Changing a minibinder against an Orf172 DNA-binding domain protein

The target, a bacteriophage T5 Orf172 DNA-binding domain-containing protein from Enterobacterales: MLEAITPIYEGKAELINKQIAPIVDKFERGYLYVLRLTNGYTKIGISADPTLRLKSLKRGLRSTGVEFDKLWLSVSHINYKENEKEALSFLAEKKKDGEFFKVSFKEALSVVKDLSVKTSFSLEEVEEKEAQRAKFNNWLNDIHGLPRQQKN

The starting binder, a helical protein of 69 residues: MNKEIERYFPIYLQPFLDLVELLKSDDPEDKEEFKEGLGRLIERFMNNGVDKKEAIEFLRKKFAEALKQ

Structure prediction before any mutation:
Amino acid sequence: MLEAITPIYEGKAELINKQIAPIVDKFERGYLYVLRLTNGYTKIGISADPTLRLKSLKRGLRSTGVEFDKLWLSVSHINYKENEKEALSFLAEKKKDGEFFKVSFKEALSVVKDLSVKTSFSLEEVEEKEAQRAKFNNWLNDIHGLPRQQKN
Amino acid sequence: MNKEIERYFPIYLQPFLDLVELLKSDDPEDKEEFKEGLGRLIERFMNNGVDKKEAIEFLRKKFAEALKQ
Repeated sequence: MLEAITPIYEGKAELINKQIAPIVDKFERGYLYVLRLTNGYTKIGISADPTLRLKSLKRGLRSTGVEFDKLWLSVSHINYKENEKEALSFLAEKKKDGEFFKVSFKEALSVVKDLSVKTSFSLEEVEEKEAQRAKFNNWLNDIHGLPRQQKN
Repeated sequence: MNKEIERYFPIYLQPFLDLVELLKSDDPEDKEEFKEGLGRLIERFMNNGVDKKEAIEFLRKKFAEALKQ
């Protein structure tokens, strides 16, 4: 099921050094972010671990004198890679320098706020993952002489 | 077991590469961030059924490979 994208953080990017505790679970989730720099450029990006990603980006800017200004960080969701691709397609004609666009923070937010997120797996996806885990657990039980797992 | 970790490593490649950058740093803050981020990455493998010691050994090899380049 698709839902409207919402942020878990929006504000001054210097707060990025505080813990952004990513959801760490067995499903493949990540975050979409919008990062405004003090030089007027904005990046839309993704990461499964935004604390690490933003630390790496900040380190890459140390010699430039450019700092982070504002950050918008999405809820954790499954389709974050697809959402990045869609968001960047809306900015394809804008001036850019590498991965940074010369667009306002407000304009970048208007692009991402129309996106949708998948935050749960379908019944079919859950059944497939459960079957894969049961197959793995039965293999483990077989080599240790334990009873097979029954699915009801 | 090795098939499971190989299945999940590509999914978390970007966090791994970000950790490689921290590993190359002499900054004490970056060393602390490395330890925390490595812990989260190991936990992701464990949540997907990978033994902790196996995940650590796999990542150790991957870090060694990354540092050669």

The site includes a target helix bearing Leu52 and the basic residues Arg53, Lys55, Arg59 and Arg62. Beside it lie two loop segments, one holding Ala48 and Asp49, the other running from Pro22 to Glu28. The binder meets them mainly with its second and third helices.

All structures and binding effects here are inferred by computation, not observed in an experiment. Each candidate makes one or more changes to the working design, the best binder so far, and is compared with it.

What does Arg44Leu, in the binder's third helix, do?

Result: Predicted affinity falls sharply. Arg44 rests on the target's Val24, hydrogen-bonds to the backbone of Ala48 and forms a salt bridge with Asp49. Leucine could supply nonpolar contact but neither polar link, which may be why the candidate has no reliable placement on the target.

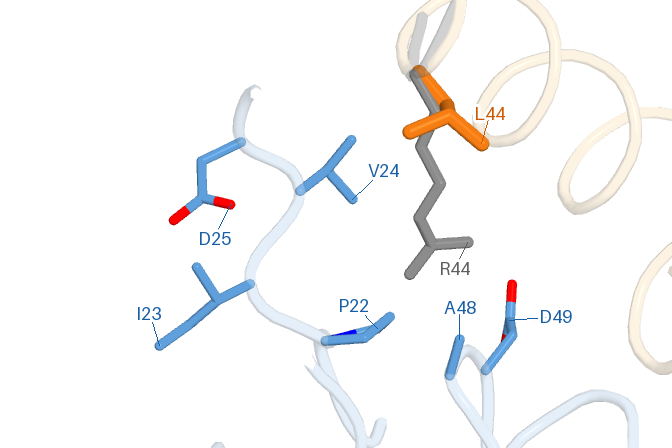
Arg44Leu overlaid on the earlier pose near target Val24, Ala48 and Asp49, with the old side chain gray, the new one orange and target residues blue. The close-ups each come from a single predicted structure, whose polar contacts are dashed; the text goes by what most predictions agree on, which may be fewer bonds.

How does Asp30Arg, in the same helix, fare?

Result: It is a much poorer predicted binder, with no dependable pose. Asp30 pairs with the target's Arg62. Reversing the charge probably turns attraction into repulsion along this basic stretch.

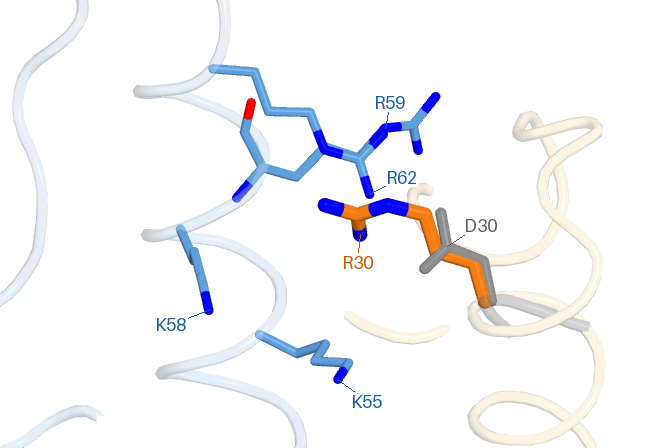
Asp30Arg overlaid on the earlier pose, with target Lys55, Arg59 and Arg62.

What follows from Leu22Glu in the second helix?

Result: Predicted affinity drops steeply. Leu22 only grazes the target's Leu52, Lys55 and Arg59, and the candidate's position is uncertain, so contacts explain little. Despite the positive charges nearby, glutamate may be costly in a partly sheltered spot, or may disturb the binder's own packing.

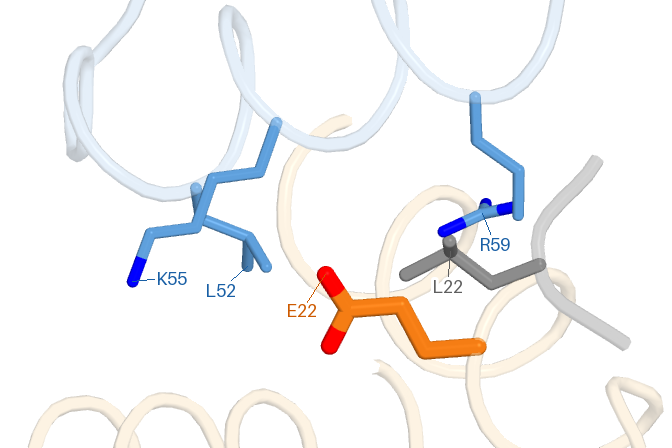
Leu22Glu with target Leu52, Lys55 and Arg59.

What about Leu19His, one turn earlier?

Result: This is a far poorer predicted binder. Leu19 makes a nonpolar contact with the target's Leu52. Histidine is flat and polar, plausibly a poor partner for that side chain, and no convincing complex emerges.

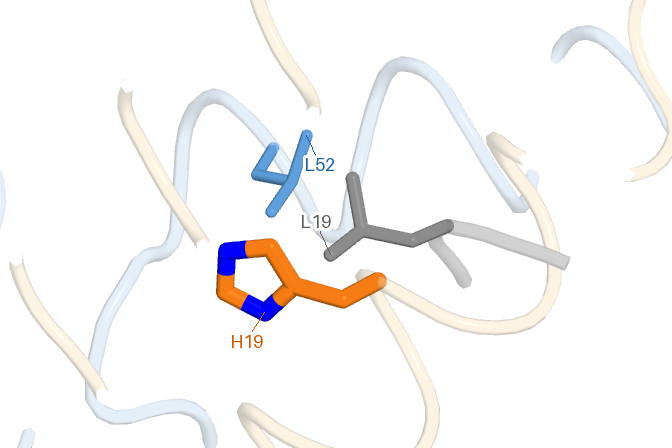
Leu19His with target Leu52.

How does Arg44Glu compare with the working design?

Result: Predicted affinity falls a long way, and the binder's placement becomes unclear. Glutamate cannot donate arginine's hydrogen bond to the target's Ala48 backbone, and it would bring a like charge toward Asp49. As with leucine, losing the donor is a likely cause.

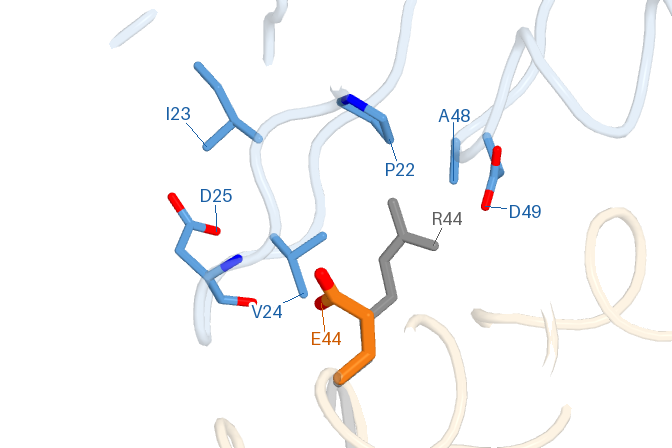
Arg44Glu overlaid on the earlier pose, with target Val24, Ala48 and Asp49.

What does Pro15Ile do in the second helix?

Result: Predicted affinity rises. Both side chains lie against the target's Asp49, but isoleucine offers more nonpolar surface and restores a backbone NH, which may steady the helix. Elsewhere, binder Glu29 gains a salt bridge to target Lys55, and Arg44 gains a hydrogen bond to the target's Ile23 backbone. Binder Tyr12 leaves target Ala48, and Glu21 loses its bond to target Ser56. This candidate becomes the working design.

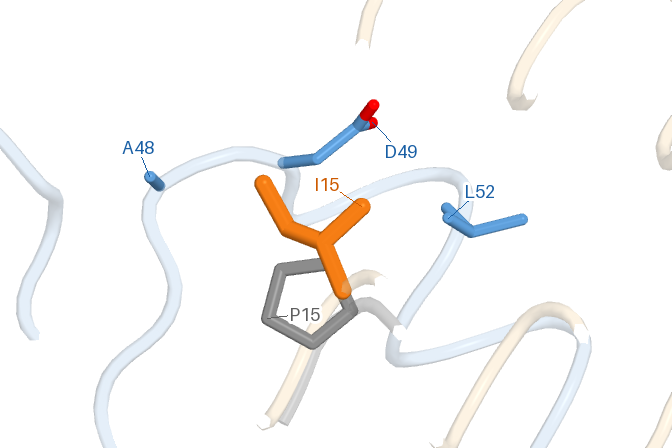
Pro15Ile with target Ala48, Asp49 and Leu52.

How does Met1Phe/Arg40Asn/Gly49Val fare?

Result: It is a much poorer predicted binder. Arg40, in the third helix, lies on the target's Pro22 and Val24 and pairs with Asp49; the short, neutral asparagine keeps none of this. Binder positions 1 and 49, both in loops, have little or no target contact before or after. The binder shifts, bringing Arg7 to target Lys81 and Glu82 but breaking the contacts of Ile11, Ile15 and Glu29. Losing Arg40 is a plausible cause, though it is not tested alone.

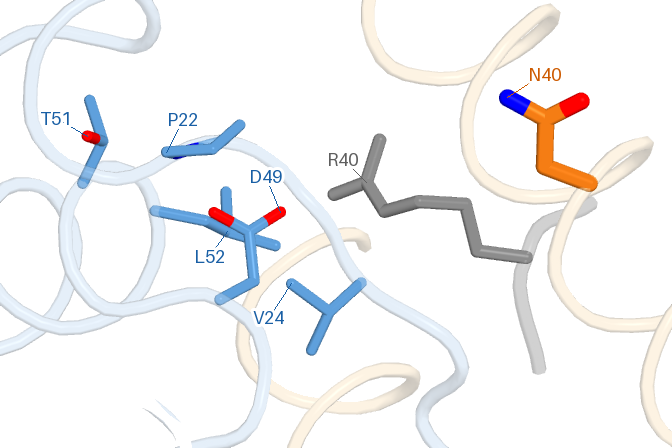
Arg40Asn with target Pro22, Val24 and Asp49.

What is the effect of Asp18Trp in the second helix?

Result: Predicted affinity falls heavily. Asp18 fits against the target's Leu52, Arg53 and Ser56, making a salt bridge to the arginine and a hydrogen bond to the serine. Tryptophan is uncharged and probably too bulky here, and the candidate finds no settled position.

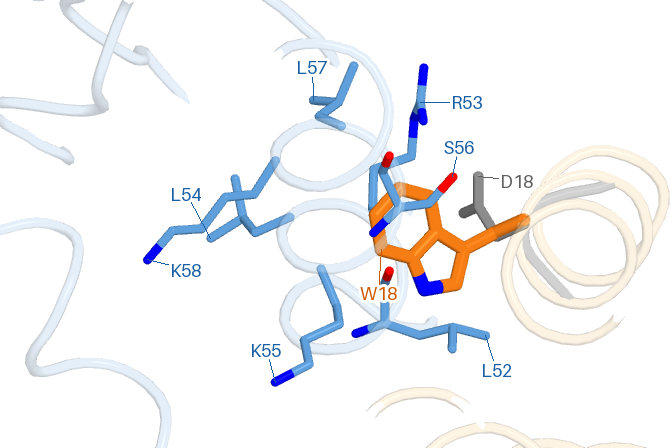
Asp18Trp overlaid on the earlier pose, with target Leu52, Arg53 and Ser56.

What happens with Arg44Tyr?

Result: The candidate is a far poorer predicted binder, without a trustworthy pose. In the working design, Arg44 bonds to the target backbone at both Ile23 and Ala48. Tyrosine's single hydroxyl on a rigid ring seems unable to replace a flexible side chain with several donors.

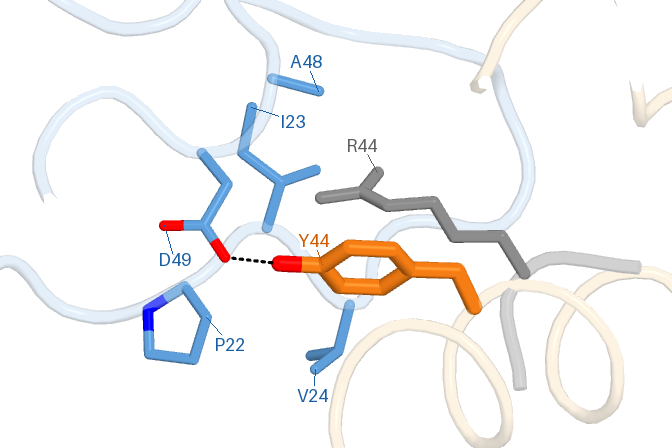
Arg44Tyr with target Ile23, Val24 and Ala48.

How does Asn48Lys/Lys61Ala compare?

Result: It is a better predicted binder. At the end of the third helix, Lys48 keeps the backbone hydrogen bond to target Arg133 and reaches target Glu28, adding packing and a salt bridge. Position 61, in the fourth helix, has no lasting target contact in either form. Binder Asp30 gains a salt bridge to target Lys55, while Arg44 lets go of target Ile23 and Asn47 leaves target Lys26. The new charge pair at Glu28 may help, but the two changes cannot be separated. Both enter the working design.

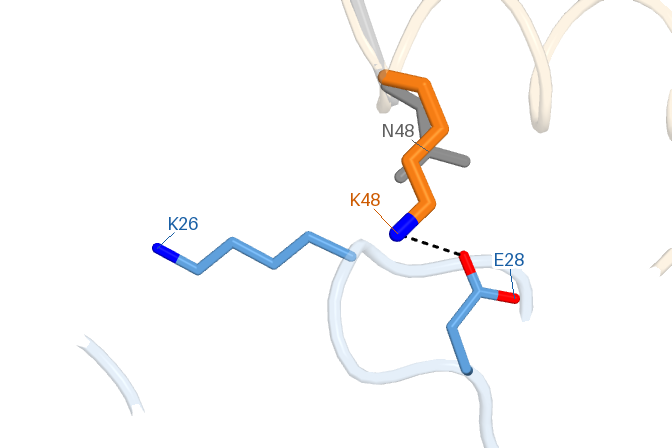
Asn48Lys with target Lys26 and Glu28, the old binder overlaid on the new pose.

What does Phe9His do in the loop after the first helix?

Result: Predicted affinity rises. Neither residue touches the target consistently in this comparison, so the effect appears indirect. The binder shifts: Gln14 hydrogen-bonds to the target's Ile46 backbone, and Phe45 and Lys48 settle against Phe136, on a helix near the target's C-terminus. Covering that aromatic ring may account for the gain, although why histidine prompts the move is unclear. His9 is carried forward.

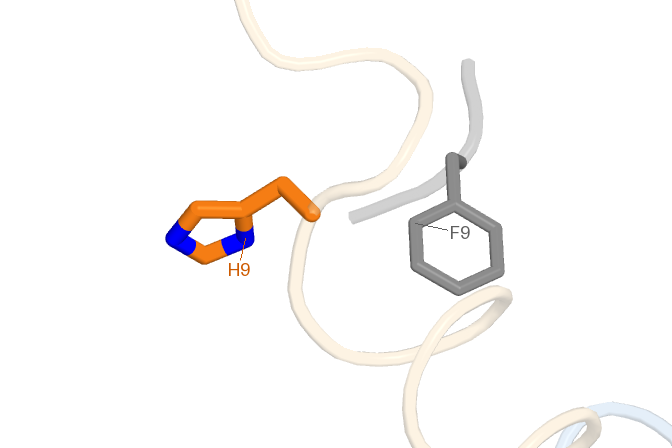
Phe9His, the old binder overlaid on the new pose, with no target residue close enough to draw.

What comes of Glu4Ile/Glu33Asp/Arg44Phe?

Result: Predicted affinity drops sharply, and no pose is well supported. Beforehand, Glu4 in the first helix touches target Gln132, Glu33 in the third brushes target Thr51, Leu52 and Lys55, and Arg44 is again bonded to the target's Ile23 and Ala48 backbone. Phenylalanine cannot make those bonds. That fits the earlier results at position 44, though the other changes may contribute.

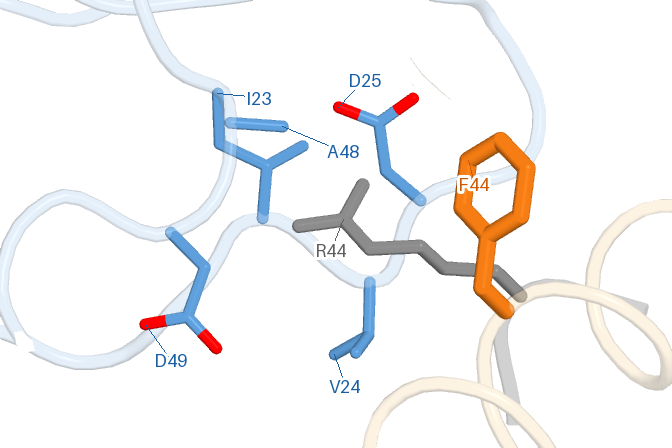
Arg44Phe with target Ile23, Val24 and Ala48.

How does Tyr12Asn/Ile15Leu, in the second helix, fare?

Result: This is a much poorer predicted binder, with an uncertain placement. Tyr12 lies against the target's Glu28 and hydrogen-bonds to it, a reach asparagine may lack. Leucine branches differently from isoleucine and may fit less well against target Asp49. Either change, or both, could be responsible.

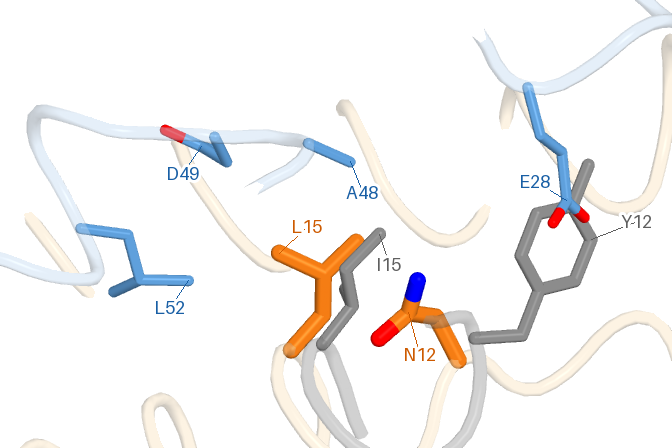
Tyr12Asn/Ile15Leu with target Glu28, Ala48 and Asp49.

What is the effect of Leu19Trp?

Result: Predicted affinity falls steeply. The contact between Leu19 and the target's Leu52 gives way to a complex that cannot be modelled with confidence. Taken with histidine, this suggests the position prefers a compact aliphatic side chain to a ring.

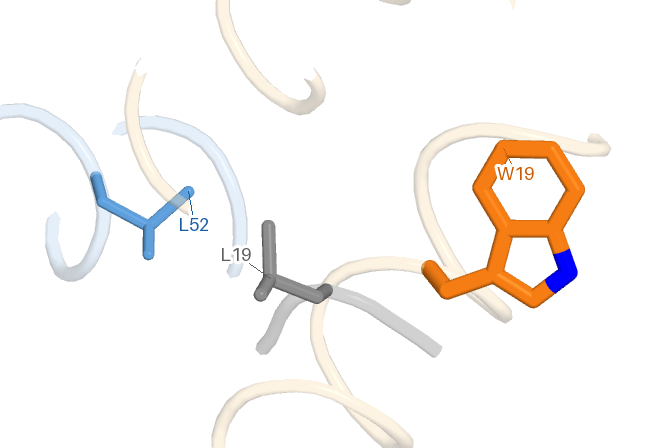
Leu19Trp overlaid on the earlier pose, with target Leu52.

What does Asp18Arg do?

Result: It makes a far poorer predicted binder, lacking a clear pose. Arginine would face the target's Arg53 with a like charge and is unlikely to reproduce aspartate's bond to Ser56. Both replacements at this position are larger and lack the negative charge, so size and charge may each matter.

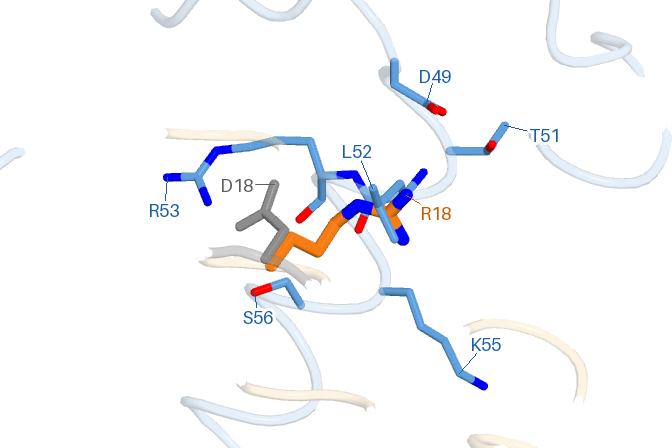
Asp18Arg overlaid on the earlier pose, with target Leu52, Arg53 and Ser56.

How does Leu19His/Glu54Lys compare?

Result: Predicted affinity is much lower. His19 still touches the target's Leu52, and Lys54, in the fourth helix, touches target Leu146 as glutamate does. However, binder Phe45 and Val50 lose target Phe136, and Phe58 loses target Leu140. New contacts, including binder Arg7 with target Trp139 and Tyr8 with target Leu140, apparently do not compensate. Leu19His is unfavorable alone in an earlier design and may be enough here; the role of Lys54 is unresolved.

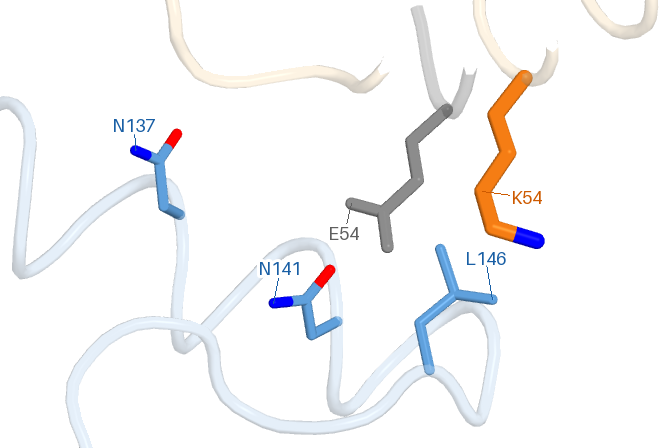
Glu54Lys with target Asn137, Asn141 and Leu146.

What follows from Lys3Glu/Glu21Val/Glu33Ala?

Result: The candidate is a better predicted binder. Val21, in the second helix, keeps glutamate's packing on target Arg59 but loses the backbone hydrogen bond. Ala33 sits against target Lys55, which Glu33 only skims. Position 3, in the first helix, stays clear of the target. Small nonpolar groups may suit the hydrocarbon stems of these basic residues, but no single change can take the credit. All three are kept.

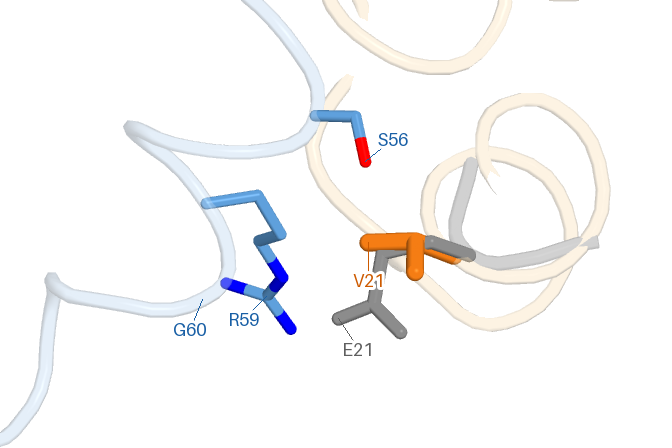
Glu21Val with target Ser56, Arg59 and Gly60.

What does Glu4Gln do in the first helix?

Result: Predicted affinity is about unchanged. Both side chains rest on the target's Trp139, suggesting that this contact does not depend on charge. The working design keeps Glu4.

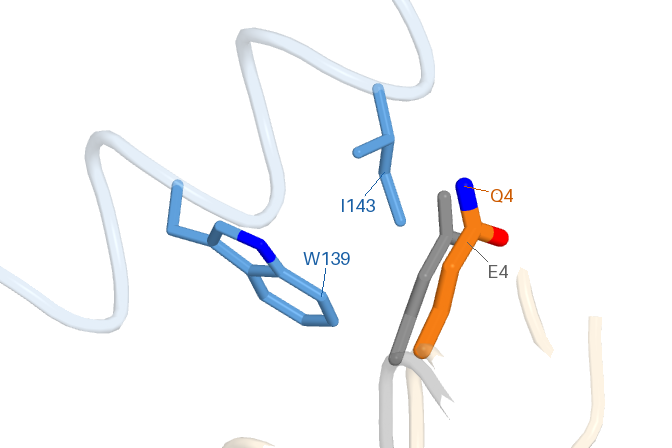
Glu4Gln with target Trp139 and Ile143.

The best design overall carries Lys3Glu/Phe9His/Pro15Ile/Glu21Val/Glu33Ala/Asn48Lys/Lys61Ala. It is a far better predicted binder than the start, and its interface is modelled with confidence.

Its sequence: MNEEIERYHPIYLQIFLDLVVLLKSDDPEDKEAFKEGLGRLIERFMNKGVDKKEAIEFLRAKFAEALKQ

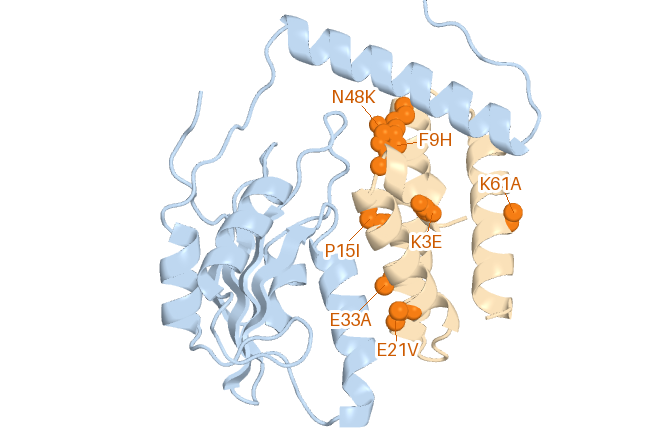
The final complex, with the target pale blue, the binder pale orange and side chains that differ from the start as orange spheres.

For this target, the predictions favor a small acid at binder position 18, engaging target Arg53 and Ser56, with leucines at 19 and 22 against target Leu52 and Lys55. They favor arginine at 44, bonding to the target's Ala48 backbone, and isoleucine over proline at 15. Arg40, paired with target Asp49, also looks worth keeping, though that evidence comes from a combined change.

Around this core, the favored design places Glu29 opposite target Lys55, Lys48 opposite target Glu28, and the small nonpolar Val21 and Ala33 against target Arg59 and Lys55. Histidine at 9 accompanies a pose in which the nonpolar Phe45, Val50 and Phe58 cover the target's Phe136 and Leu140. Position 4 accepts glutamate or glutamine.

The predictions argue against arginine at binder positions 18 and 30, near the target's basic helix, and against tryptophan at 18, rings at 19, glutamate at 22, and nonpolar, aromatic or acidic replacements for Arg44.